# Exploring an antibody interface with COP9 signalosome subunit 2

The target was COP9 signalosome subunit 2: MYTEQKNNKALKKLYEQAQQAIQSKSAIPHPLILGVIRECGGKMHLREGQFDRAHTDFFEAFKNYDESGSPRRITCLKYLVLANMLIRMNKKLLR

The starting antibody Fv, numbered sequentially along each chain (H: for heavy, L: for light, no prefix for the target), was: VH: DVQLQESGPSLVKPSQTLSLTCSVTGDSIALDPWSWIRKFPGNRLEYMGYVFPLRSTGYNPSLKSRISITRDTSKNQYYLDLNSVTTEDTATYYCANIFLDYWGQGTLVTVSA VL: DIVLTQSPATLSVTPGNSVSLSCRASQSIDSYLHWYQQKSHESPRLLIKAASTRLSGIPSRFSGSGSGTDFTLSINSVETEDFGMYFCQQDFSSPTTFGGGTKLEIK

The two are predicted to dock like this:
């Protein structure tokens, strides 16, 4: 069984491909593709402790998945809530 | 715990705008999306839409030309505006979080001449 | 839109007996199916999320099963406080939709 969460190499490749497409400026990616790009970015930023960036990524992923009607939008909402919790915890630790 | 409370008029005349407020206590609305749902006579539930941070919204296509959901984070409130109502908009209106596991108590709005 | 068809529309039961409520989806929704209880003059209360996960504080006599298109809410040994409306809800595809409900009433 293939799971997206266990294949970080595939997610990293999609993120890099997305950056190349954005740099081209000649293409407007399909909402599903933009959703995957932002979901990958959100997961990467979570692992790097960049919780504000992760929140933004999951918010944008949700918008794109919702436009295409994908159930992946629900996963993004769960990650967005996680990012919010981590933002709040990080603020407590800095005090 | 999070608590939600709807407020607004219980009677609205046809062709007017139905305006409701959801007051949220126990947590900030700033970072999370929030929803409106309604229940018609006869027990049919309809998801109306949500408002997201940065004023992003998503509306049920059945309502898209008539609905507006907005928020005011300084008051920790979000709002429903439904334009050009008819008697078919008579329903109990609920506010809820995006996962629909926290609901307000509901407010009955009757649209009648 | 994904249509959720609940059956039966009304279910009469004597307290102590067990019942099963059905929800059928017009297409596969995997396990993105949730069950709510609504008593008179109250808001909906989430009982089961993701087809089978009971929320904290929900009595163990409630259980959910199914995936794909056919889902069941089971209530083992119905108690008097269980009477009311039961709704299923899907969030697999936008827009989120609800079933028409099953009324559980005393026989």
């Amino acid at each position: 069984m293939y799971t997206e969460q266990k294949n970080n190499k595939a997610l990293k490749k999609l993120y890099e491909q997305a950056q190349q497409a954005i740099q081209s400026k000649s293409a407007i990616p399909h909402p599903l593709i933009l959703g995957v790009i932002r979901e990958c970015g959100g997961k990467m930023h979570l692992r790097e402790g960049q919780f504000d960036r992760a929140h933004t990524d999951f918010f944008e992923a949700f918008k794109n998945y919702d436009e295409s009607g994908s159930p992946r939008r629900i996963t993004c909402l769960k990650y967005l809530v996680l990012a919010n919790m981590l933002i709040r915890m990080n603020k407590k630790l800095l005090r | 715990d999070v608590q939600l409370q709807e407020s607004g008029p219980s009677l609205v005349k046809p062709s007017q705008t139905l305006s409701l407020t959801c007051s949220v206590t126990g947590d900030s609305i700033a970072l999370d999306p929030w929803s409106w749902i309604r229940k018609f006579p006869g027990n049919r539930l309809e998801y109306m839409g949500y408002v997201f941070p940065l004023r992003s919204t998503g509306y049920n296509p059945s309502l898209k030309s008539r609905i507006s959901i907005t928020r005011d984070t300084s008051k920790n409130q979000y709002y429903l505006d439904l334009n050009s109502v008819t008697t078919e908009d008579t329903a109990t209106y609920y506010c809820a979080n995006i996962f629909l596991d926290y609901w307000g108590q509901g407010t009955l709005v009757t649209v009648s001449a | 839109d994904i249509v959720l068809t609940q059956s039966p529309a009304t279910l009469s039961v004597t307290p102590g007996n067990s019942v099963s409520l059905s929800c059928r989806a017009s297409q596969s929704i995997d396990s993105y199916l949730h069950w709510y209880q609504q008593k008179s003059h109250e808001s909906p209360r989430l009982l089961i999320k993701a087809a089978s996960t009971r929320l904290s504080g929900i009595p163990s006599r409630f259980s959910g099963s199914g995936s794909g298109t056919d889902f069941t809410l089971s209530i083992n040994s119905v108690e008097t406080e269980d009477f009311g409306m039961y709704f299923c809800q899907q969030d697999f595809s936008s827009p989120t939709t609800f079933g028409g409900g099953t009324k559980l009433e005393i026989k």

All structures and outcomes here were predicted computationally, and none was tested by experiment.

## The CDR3 loops and CDR-H2

The first candidate, H:Phe99Arg, showed a loss of predicted affinity compared with the starting design, which remained the incumbent. The CDR-H3 phenylalanine had rested against Leu77, Lys78 and Val81 on a target helix, and with arginine no reliable binding pose emerged. A positive charge probably suited neither the hydrophobic patch nor its lysine.

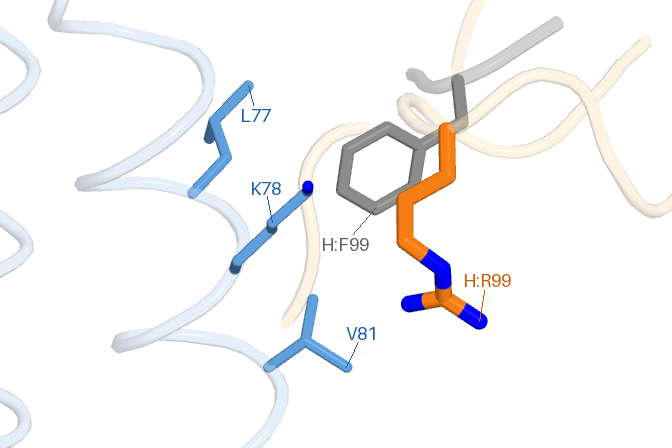
H:Phe99Arg beside Leu77, Lys78 and Val81, with the old side chain gray, the new one orange and target residues blue. Each close-up shows one of several predicted models, with close polar atoms joined by dashes; the text goes by what most predictions agree on, which may be fewer bonds.

L:Ser94Asn rendered the binder more potent in predicted binding and became the incumbent. The CDR-L3 serine had hydrogen-bonded to Asp66 and Arg73. Asparagine kept those bonds, reached the backbone of Asp66 and lay against Arg73, so its longer amide may have fitted more closely. Elsewhere, H:Leu54 gained contact with Phe59.

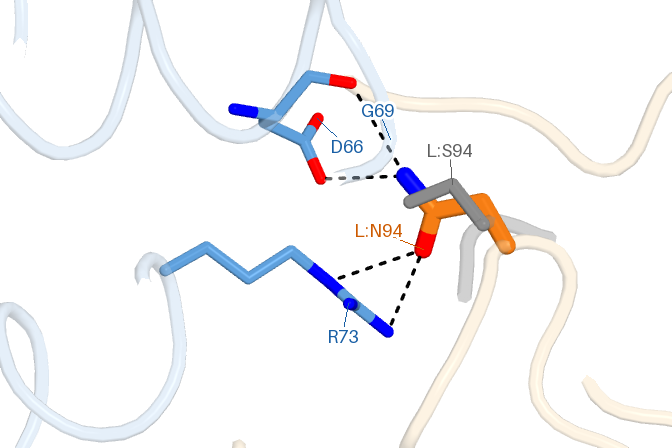
L:Ser94Asn with Asp66, Gly69 and Arg73.

Modelled binding under H:Ser56Asp was impaired, and the replacement was set aside. The CDR-H2 serine had sat against Phe59, while the aspartate variant could not be placed with confidence. Bringing a charge beside an aromatic ring may have carried a cost that went unpaid in this setting.

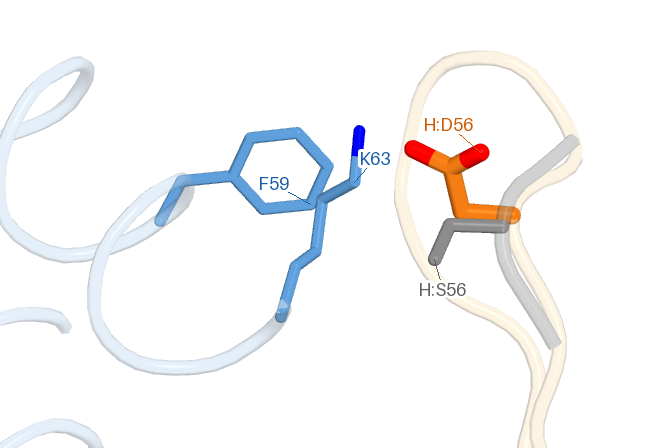
H:Ser56Asp near Phe59 and Lys63.

The predicted effect of H:Gly58Ser + H:Ile98Gly + L:Asp30Leu + L:Asn94Ser was much weaker binding, so the incumbent stayed. H:Gly58 and L:Asp30 had made no steady target contact, but H:Ile98 had touched Leu77, and L:Asn94 had engaged Asp66 and Arg73. Removing the isoleucine's hydrophobic bulk was a plausible cause, though the pose was uncertain and the replacements could not be judged separately.

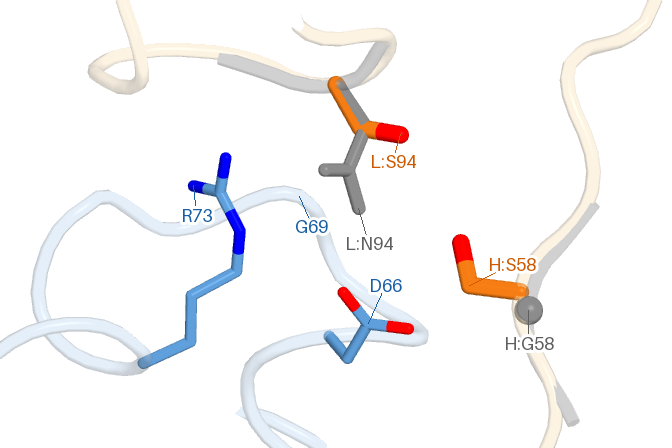
L:Asn94Ser + H:Gly58Ser laid onto the earlier pose, with Asp66, Gly69 and Arg73.

## Aromatic contacts and CDR-H1

H:Phe52Gly + L:Tyr32Ile made for a far worse predicted binder and was dropped. H:Phe52 had nestled among Phe59, Phe62 and Leu80, while L:Tyr32 had covered Pro71 and Ile74. No dependable pose remained, perhaps because aromatic packing was removed from separate patches at once.

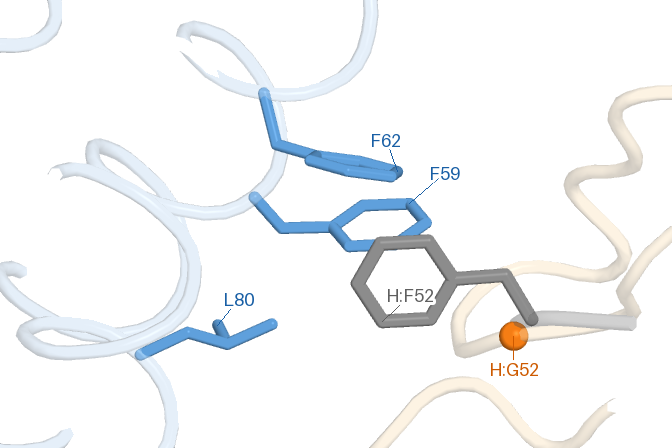
H:Phe52Gly with Phe59, Phe62 and Leu80.

For the binder carrying H:Leu31Gly + H:Tyr50Trp, computed association was favored over the incumbent, and both replacements were kept. Glycine preserved the backbone hydrogen bond to His55 but gave up leucine's packing against His55 and Asn84. Tryptophan stayed on Phe62 without tyrosine's packing and hydrogen bond to Asp66. H:Phe52 also lost contact with Phe62, and H:Leu54 with Phe59. These losses did not explain the gain.

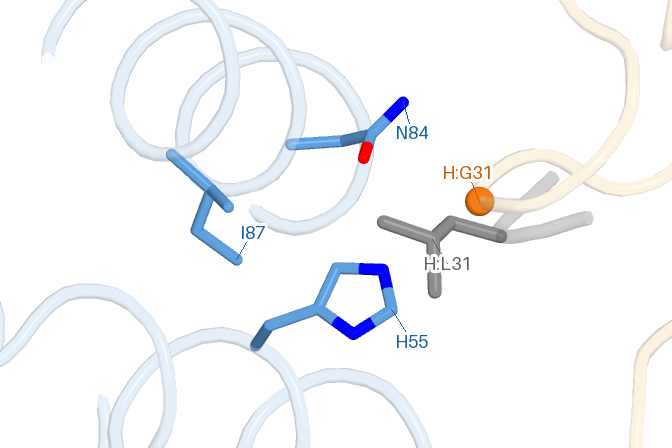
H:Leu31Gly beside His55, Asn84 and Ile87.

Compared with the incumbent, H:Asp27Phe + H:Ala30Leu + H:Pro53Ser + H:Ser56Asp showed a large gain in predicted affinity and was carried forward. In CDR-H1, H:Phe27 lay against Arg88, replacing the aspartate's salt bridge. The backbone of H:Leu30 hydrogen-bonded to Asn84 and Arg88, where alanine had made no lasting contact, and the backbone of H:Ser28 also reached Arg88.

In CDR-H2, H:Ser53 lost proline's faint touch on Phe59, and H:Phe52 gained contact with His55. H:Asp56 stayed against Phe59 and formed a salt bridge with Lys63. Since that aspartate had been unfavorable alone, its value probably depended on the surrounding residues, and no single replacement could claim the gain.

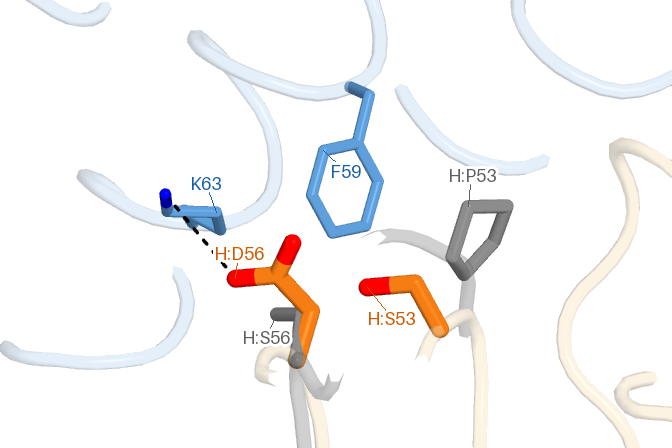
H:Ser56Asp + H:Pro53Ser with Phe59 and Lys63.

## CDR-L3 and the helix bearing Phe59 and Asp66

L:Asn94Arg rendered the binder neither more nor less potent in the prediction, so asparagine stayed. Arginine exchanged the hydrogen bonds to Asp66 and Arg73, and the packing against Arg73, for a salt bridge with Asp66. The charge pair apparently offered about as much as the neutral network.

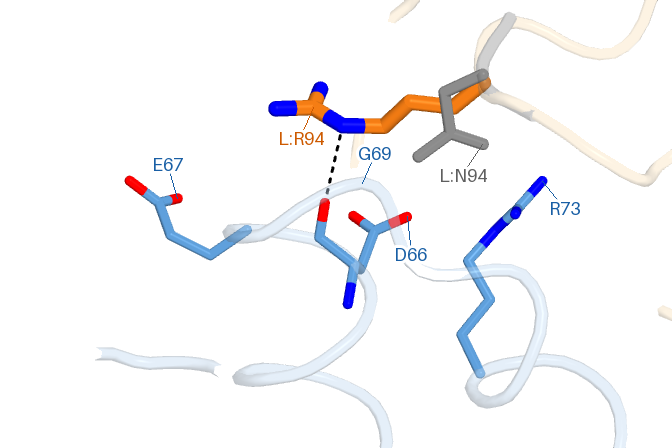
L:Asn94Arg among Asp66, Glu67, Gly69 and Arg73.

Predicted binding under H:Pro33Arg + H:Asp56Leu was severely impaired, and the pair was discarded. Proline had contacted Leu80, and aspartate had met Phe59 and Lys63. The candidate had no trustworthy pose, but either change could have hurt: arginine brought a large charged group to a hydrophobic contact, and leucine could not form the salt bridge.

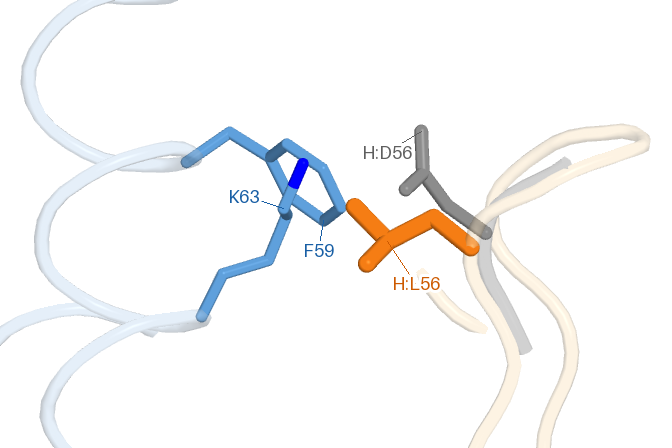
H:Asp56Leu laid onto the earlier pose, beside Phe59 and Lys63.

The expected effect of L:Phe92Leu was much weaker binding, and phenylalanine was retained. Both residues rested on Pro71 and made a backbone hydrogen bond to Arg73, so the contacts did not account for the difference. A broad, flat ring may simply have matched the proline better than a branched side chain.

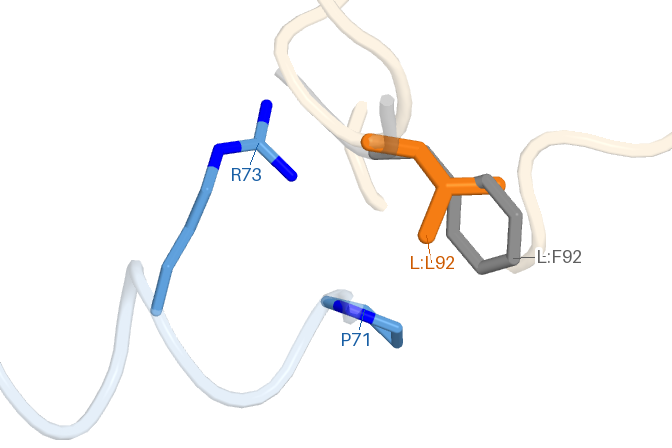
L:Phe92Leu with Pro71 and Arg73.

H:Trp50His + L:Ser93Gly made for a far worse modelled binder and was not kept. Tryptophan had leaned on Phe62, whereas serine had only grazed Gly69 and Arg73, and the new pose was unresolved. Histidine's smaller, more polar ring may have covered Phe62 poorly, or glycine may have loosened CDR-L3.

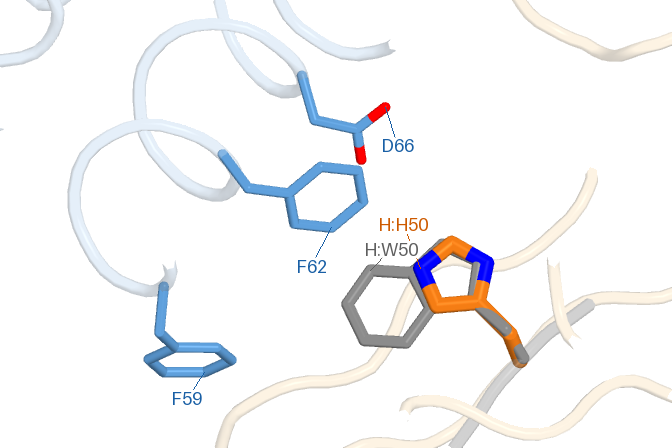
H:Trp50His near Phe59, Phe62 and Asp66.

## The light chain around Pro71 and Arg73

With L:Tyr32Gln, predicted association was disfavored relative to the incumbent, which stayed in place. The CDR-L1 tyrosine had packed against Pro71 and Ile74, but glutamine only brushed them. A flexible polar side chain seemed a poor substitute for a ring on this nonpolar surface.

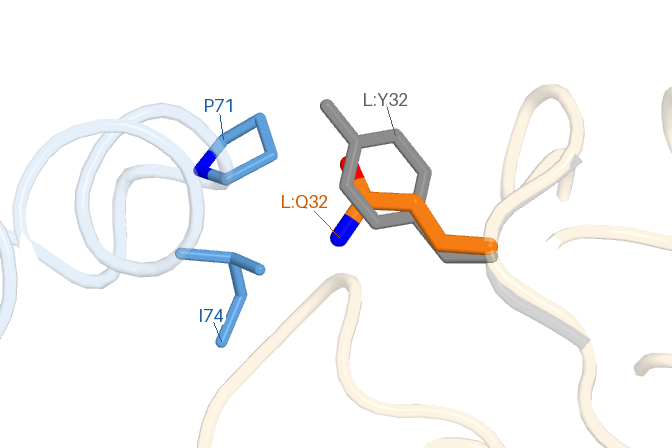
L:Tyr32Gln beside Pro71 and Ile74.

Compared with the incumbent, L:Asn94Ser showed essentially no change in computed affinity, and asparagine remained. Serine still hydrogen-bonded to Asp66 and Arg73, though it lost the bond to the Asp66 backbone and the packing against Arg73. Asparagine's earlier advantage did not reappear, possibly because those extra contacts mattered less after the heavy chain had changed.

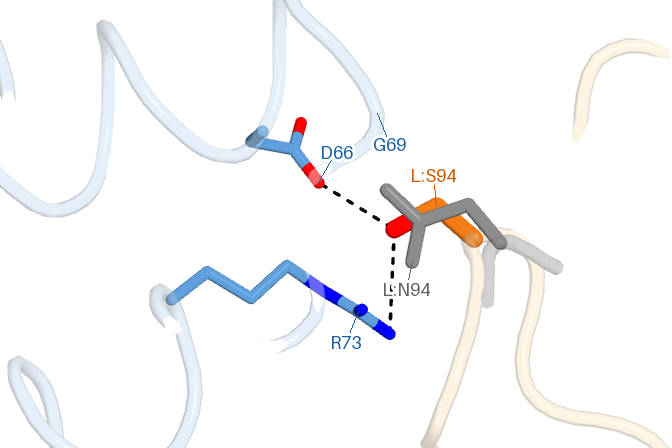
L:Asn94Ser with Asp66, Gly69 and Arg73.

## Across both chains and along the Leu77 to Arg88 helix

H:Phe27Gln + H:Phe52Met + L:Asp91Ile + L:Phe92Trp rendered the binder far less potent in predicted binding and was rejected. The heavy-chain rings had contacted Arg88 (H:Phe27) and His55 and Phe59 (H:Phe52). L:Asp91 and L:Phe92 had touched Ile74 and Pro71, respectively, while bonding to Arg73 through their backbones. No convincing pose emerged, and reshaping any of these contacts could have contributed.

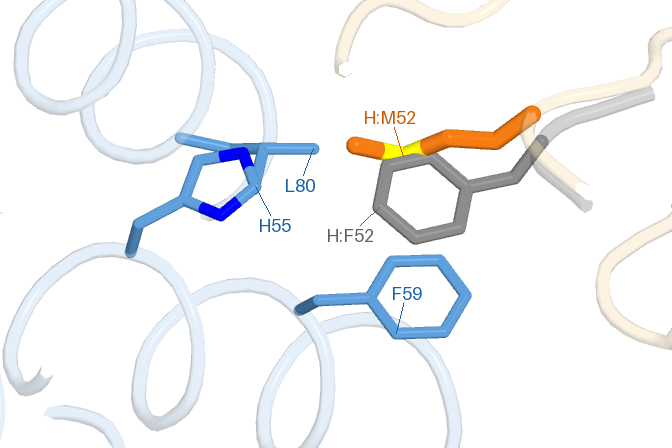
H:Phe52Met laid onto the earlier pose, with His55, Phe59 and Leu80.

Modelled binding under H:Phe99Val was impaired, leaving the incumbent unchanged. Phenylalanine had spanned Leu77, Lys78 and Val81, whereas valine made no stable target contact. Together with the arginine result, this suggested that the position needed both reach and hydrophobicity.

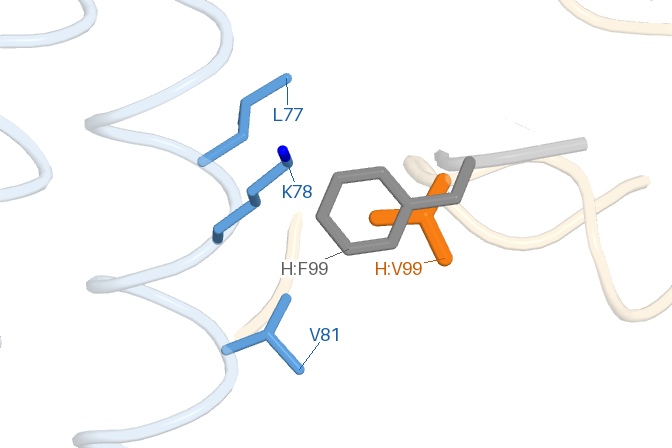
H:Phe99Val with Leu77, Lys78 and Val81.

The predicted effect of H:Phe27Gly + L:Asp91Gln was much weaker binding, and neither was adopted. Glutamine kept aspartate's backbone bond to Arg73 and its contact with Ile74, but glycine lost the packing against Arg88. The pose shifted, and the backbones of H:Ser28 and H:Leu30 also let go of Arg88. The ring may have helped hold that arginine against CDR-H1, although the light-chain replacement could have played a part.

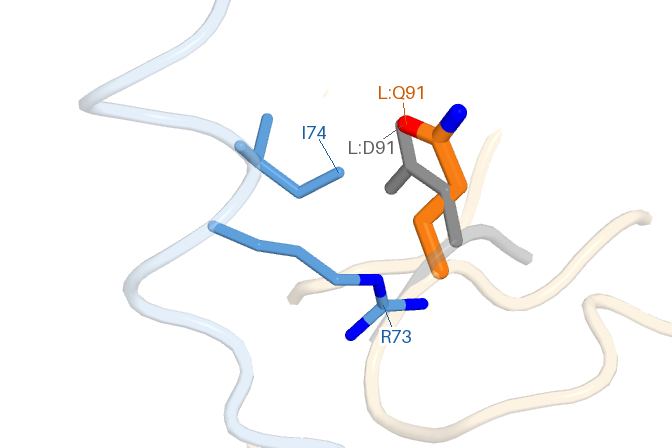
L:Asp91Gln beside Arg73 and Ile74.

H:Pro33Ala + H:Trp50Tyr + H:Asp56Ser + H:Phe99His made for a far worse predicted binder and was also left behind. In the incumbent, these positions had met Leu80, Phe62, the Phe59 and Lys63 pair, and the patch around Val81, respectively. The candidate could not be positioned reliably. Reduced hydrophobic surface and removal of the charge facing Lys63 were both plausible causes.

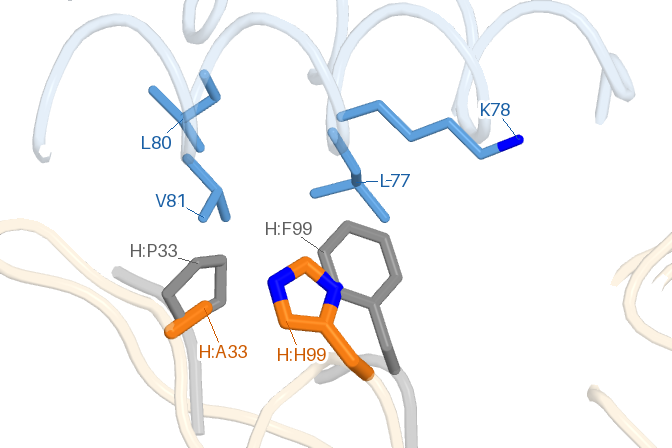
H:Phe99His + H:Pro33Ala laid onto the earlier pose, with Leu77, Lys78, Leu80 and Val81.

For H:Asp32Thr + H:Phe52Tyr + H:Asp56Phe + L:Phe92Leu, computed association was strongly disfavored relative to the incumbent, which was retained. H:Asp32 had hydrogen-bonded to Asn84, H:Phe52 had touched His55 and Phe59, H:Asp56 had paired with Lys63, and L:Phe92 had covered Pro71. The new pose was too uncertain to interpret. L:Phe92Leu had been very costly alone, so this result said little about the other replacements.

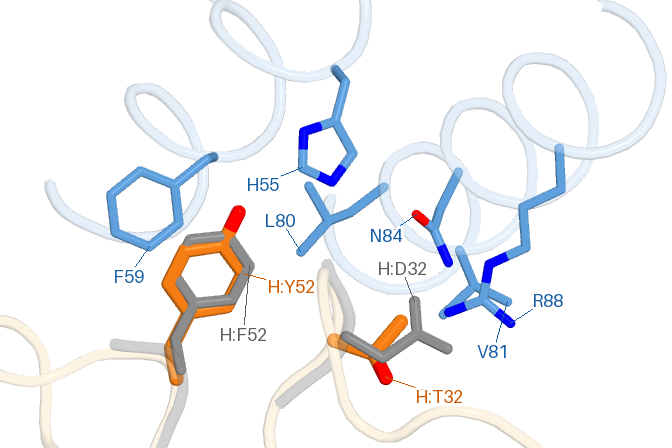
H:Phe52Tyr + H:Asp32Thr with His55, Phe59, Leu80, Val81, Asn84 and Arg88.

## The whole interface

The best design carried H:Asp27Phe + H:Ala30Leu + H:Leu31Gly + H:Tyr50Trp + H:Pro53Ser + H:Ser56Asp + L:Ser94Asn. It was predicted to bind far better than the start, with moderate confidence in its modelled interface.

Its sequence was: VH: DVQLQESGPSLVKPSQTLSLTCSVTGFSILGDPWSWIRKFPGNRLEYMGWVFSLRDTGYNPSLKSRISITRDTSKNQYYLDLNSVTTEDTATYYCANIFLDYWGQGTLVTVSA VL: DIVLTQSPATLSVTPGNSVSLSCRASQSIDSYLHWYQQKSHESPRLLIKAASTRLSGIPSRFSGSGSGTDFTLSINSVETEDFGMYFCQQDFSNPTTFGGGTKLEIK

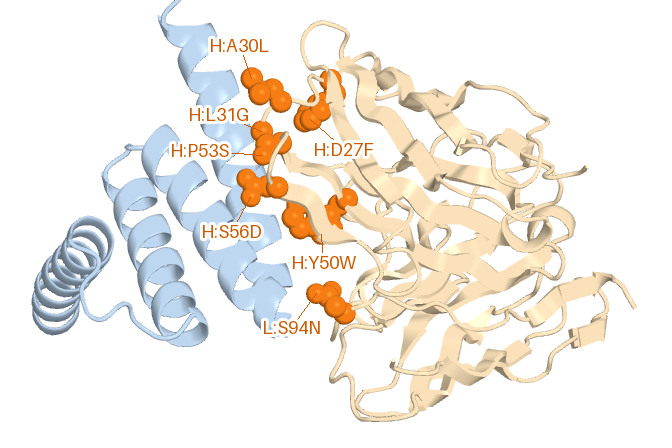
The final complex, with the target pale blue, the binder pale orange and side chains that differ from the start as orange spheres.

The predictions favored aromatic rings on the target's nonpolar patches. The clearest evidence came from single replacements of H:Phe99 against Leu77, Lys78 and Val81, L:Tyr32 against Pro71 and Ile74, and L:Phe92 against Pro71. Combined replacements gave less direct support to H:Phe27 on Arg88, H:Trp50 on Phe62 and H:Phe52 on His55 and Phe59, along with nonpolar H:Pro33 on Leu80 and H:Ile98 on Leu77.

Around that packing, the favored design offered polar partners: the CDR-H1 backbone for His55, Asn84 and Arg88, H:Asp32 for Asn84, and the CDR-L3 backbone for Arg73. H:Asp56 paired with Lys63, but was favored only alongside other changes. The position facing Asp66 was more forgiving, with serine or arginine about matching L:Asn94 in the final background. The changes to avoid, by these predictions, were swapping contacting rings for smaller, polar or charged side chains, and assuming that valine or leucine could stand in for phenylalanine.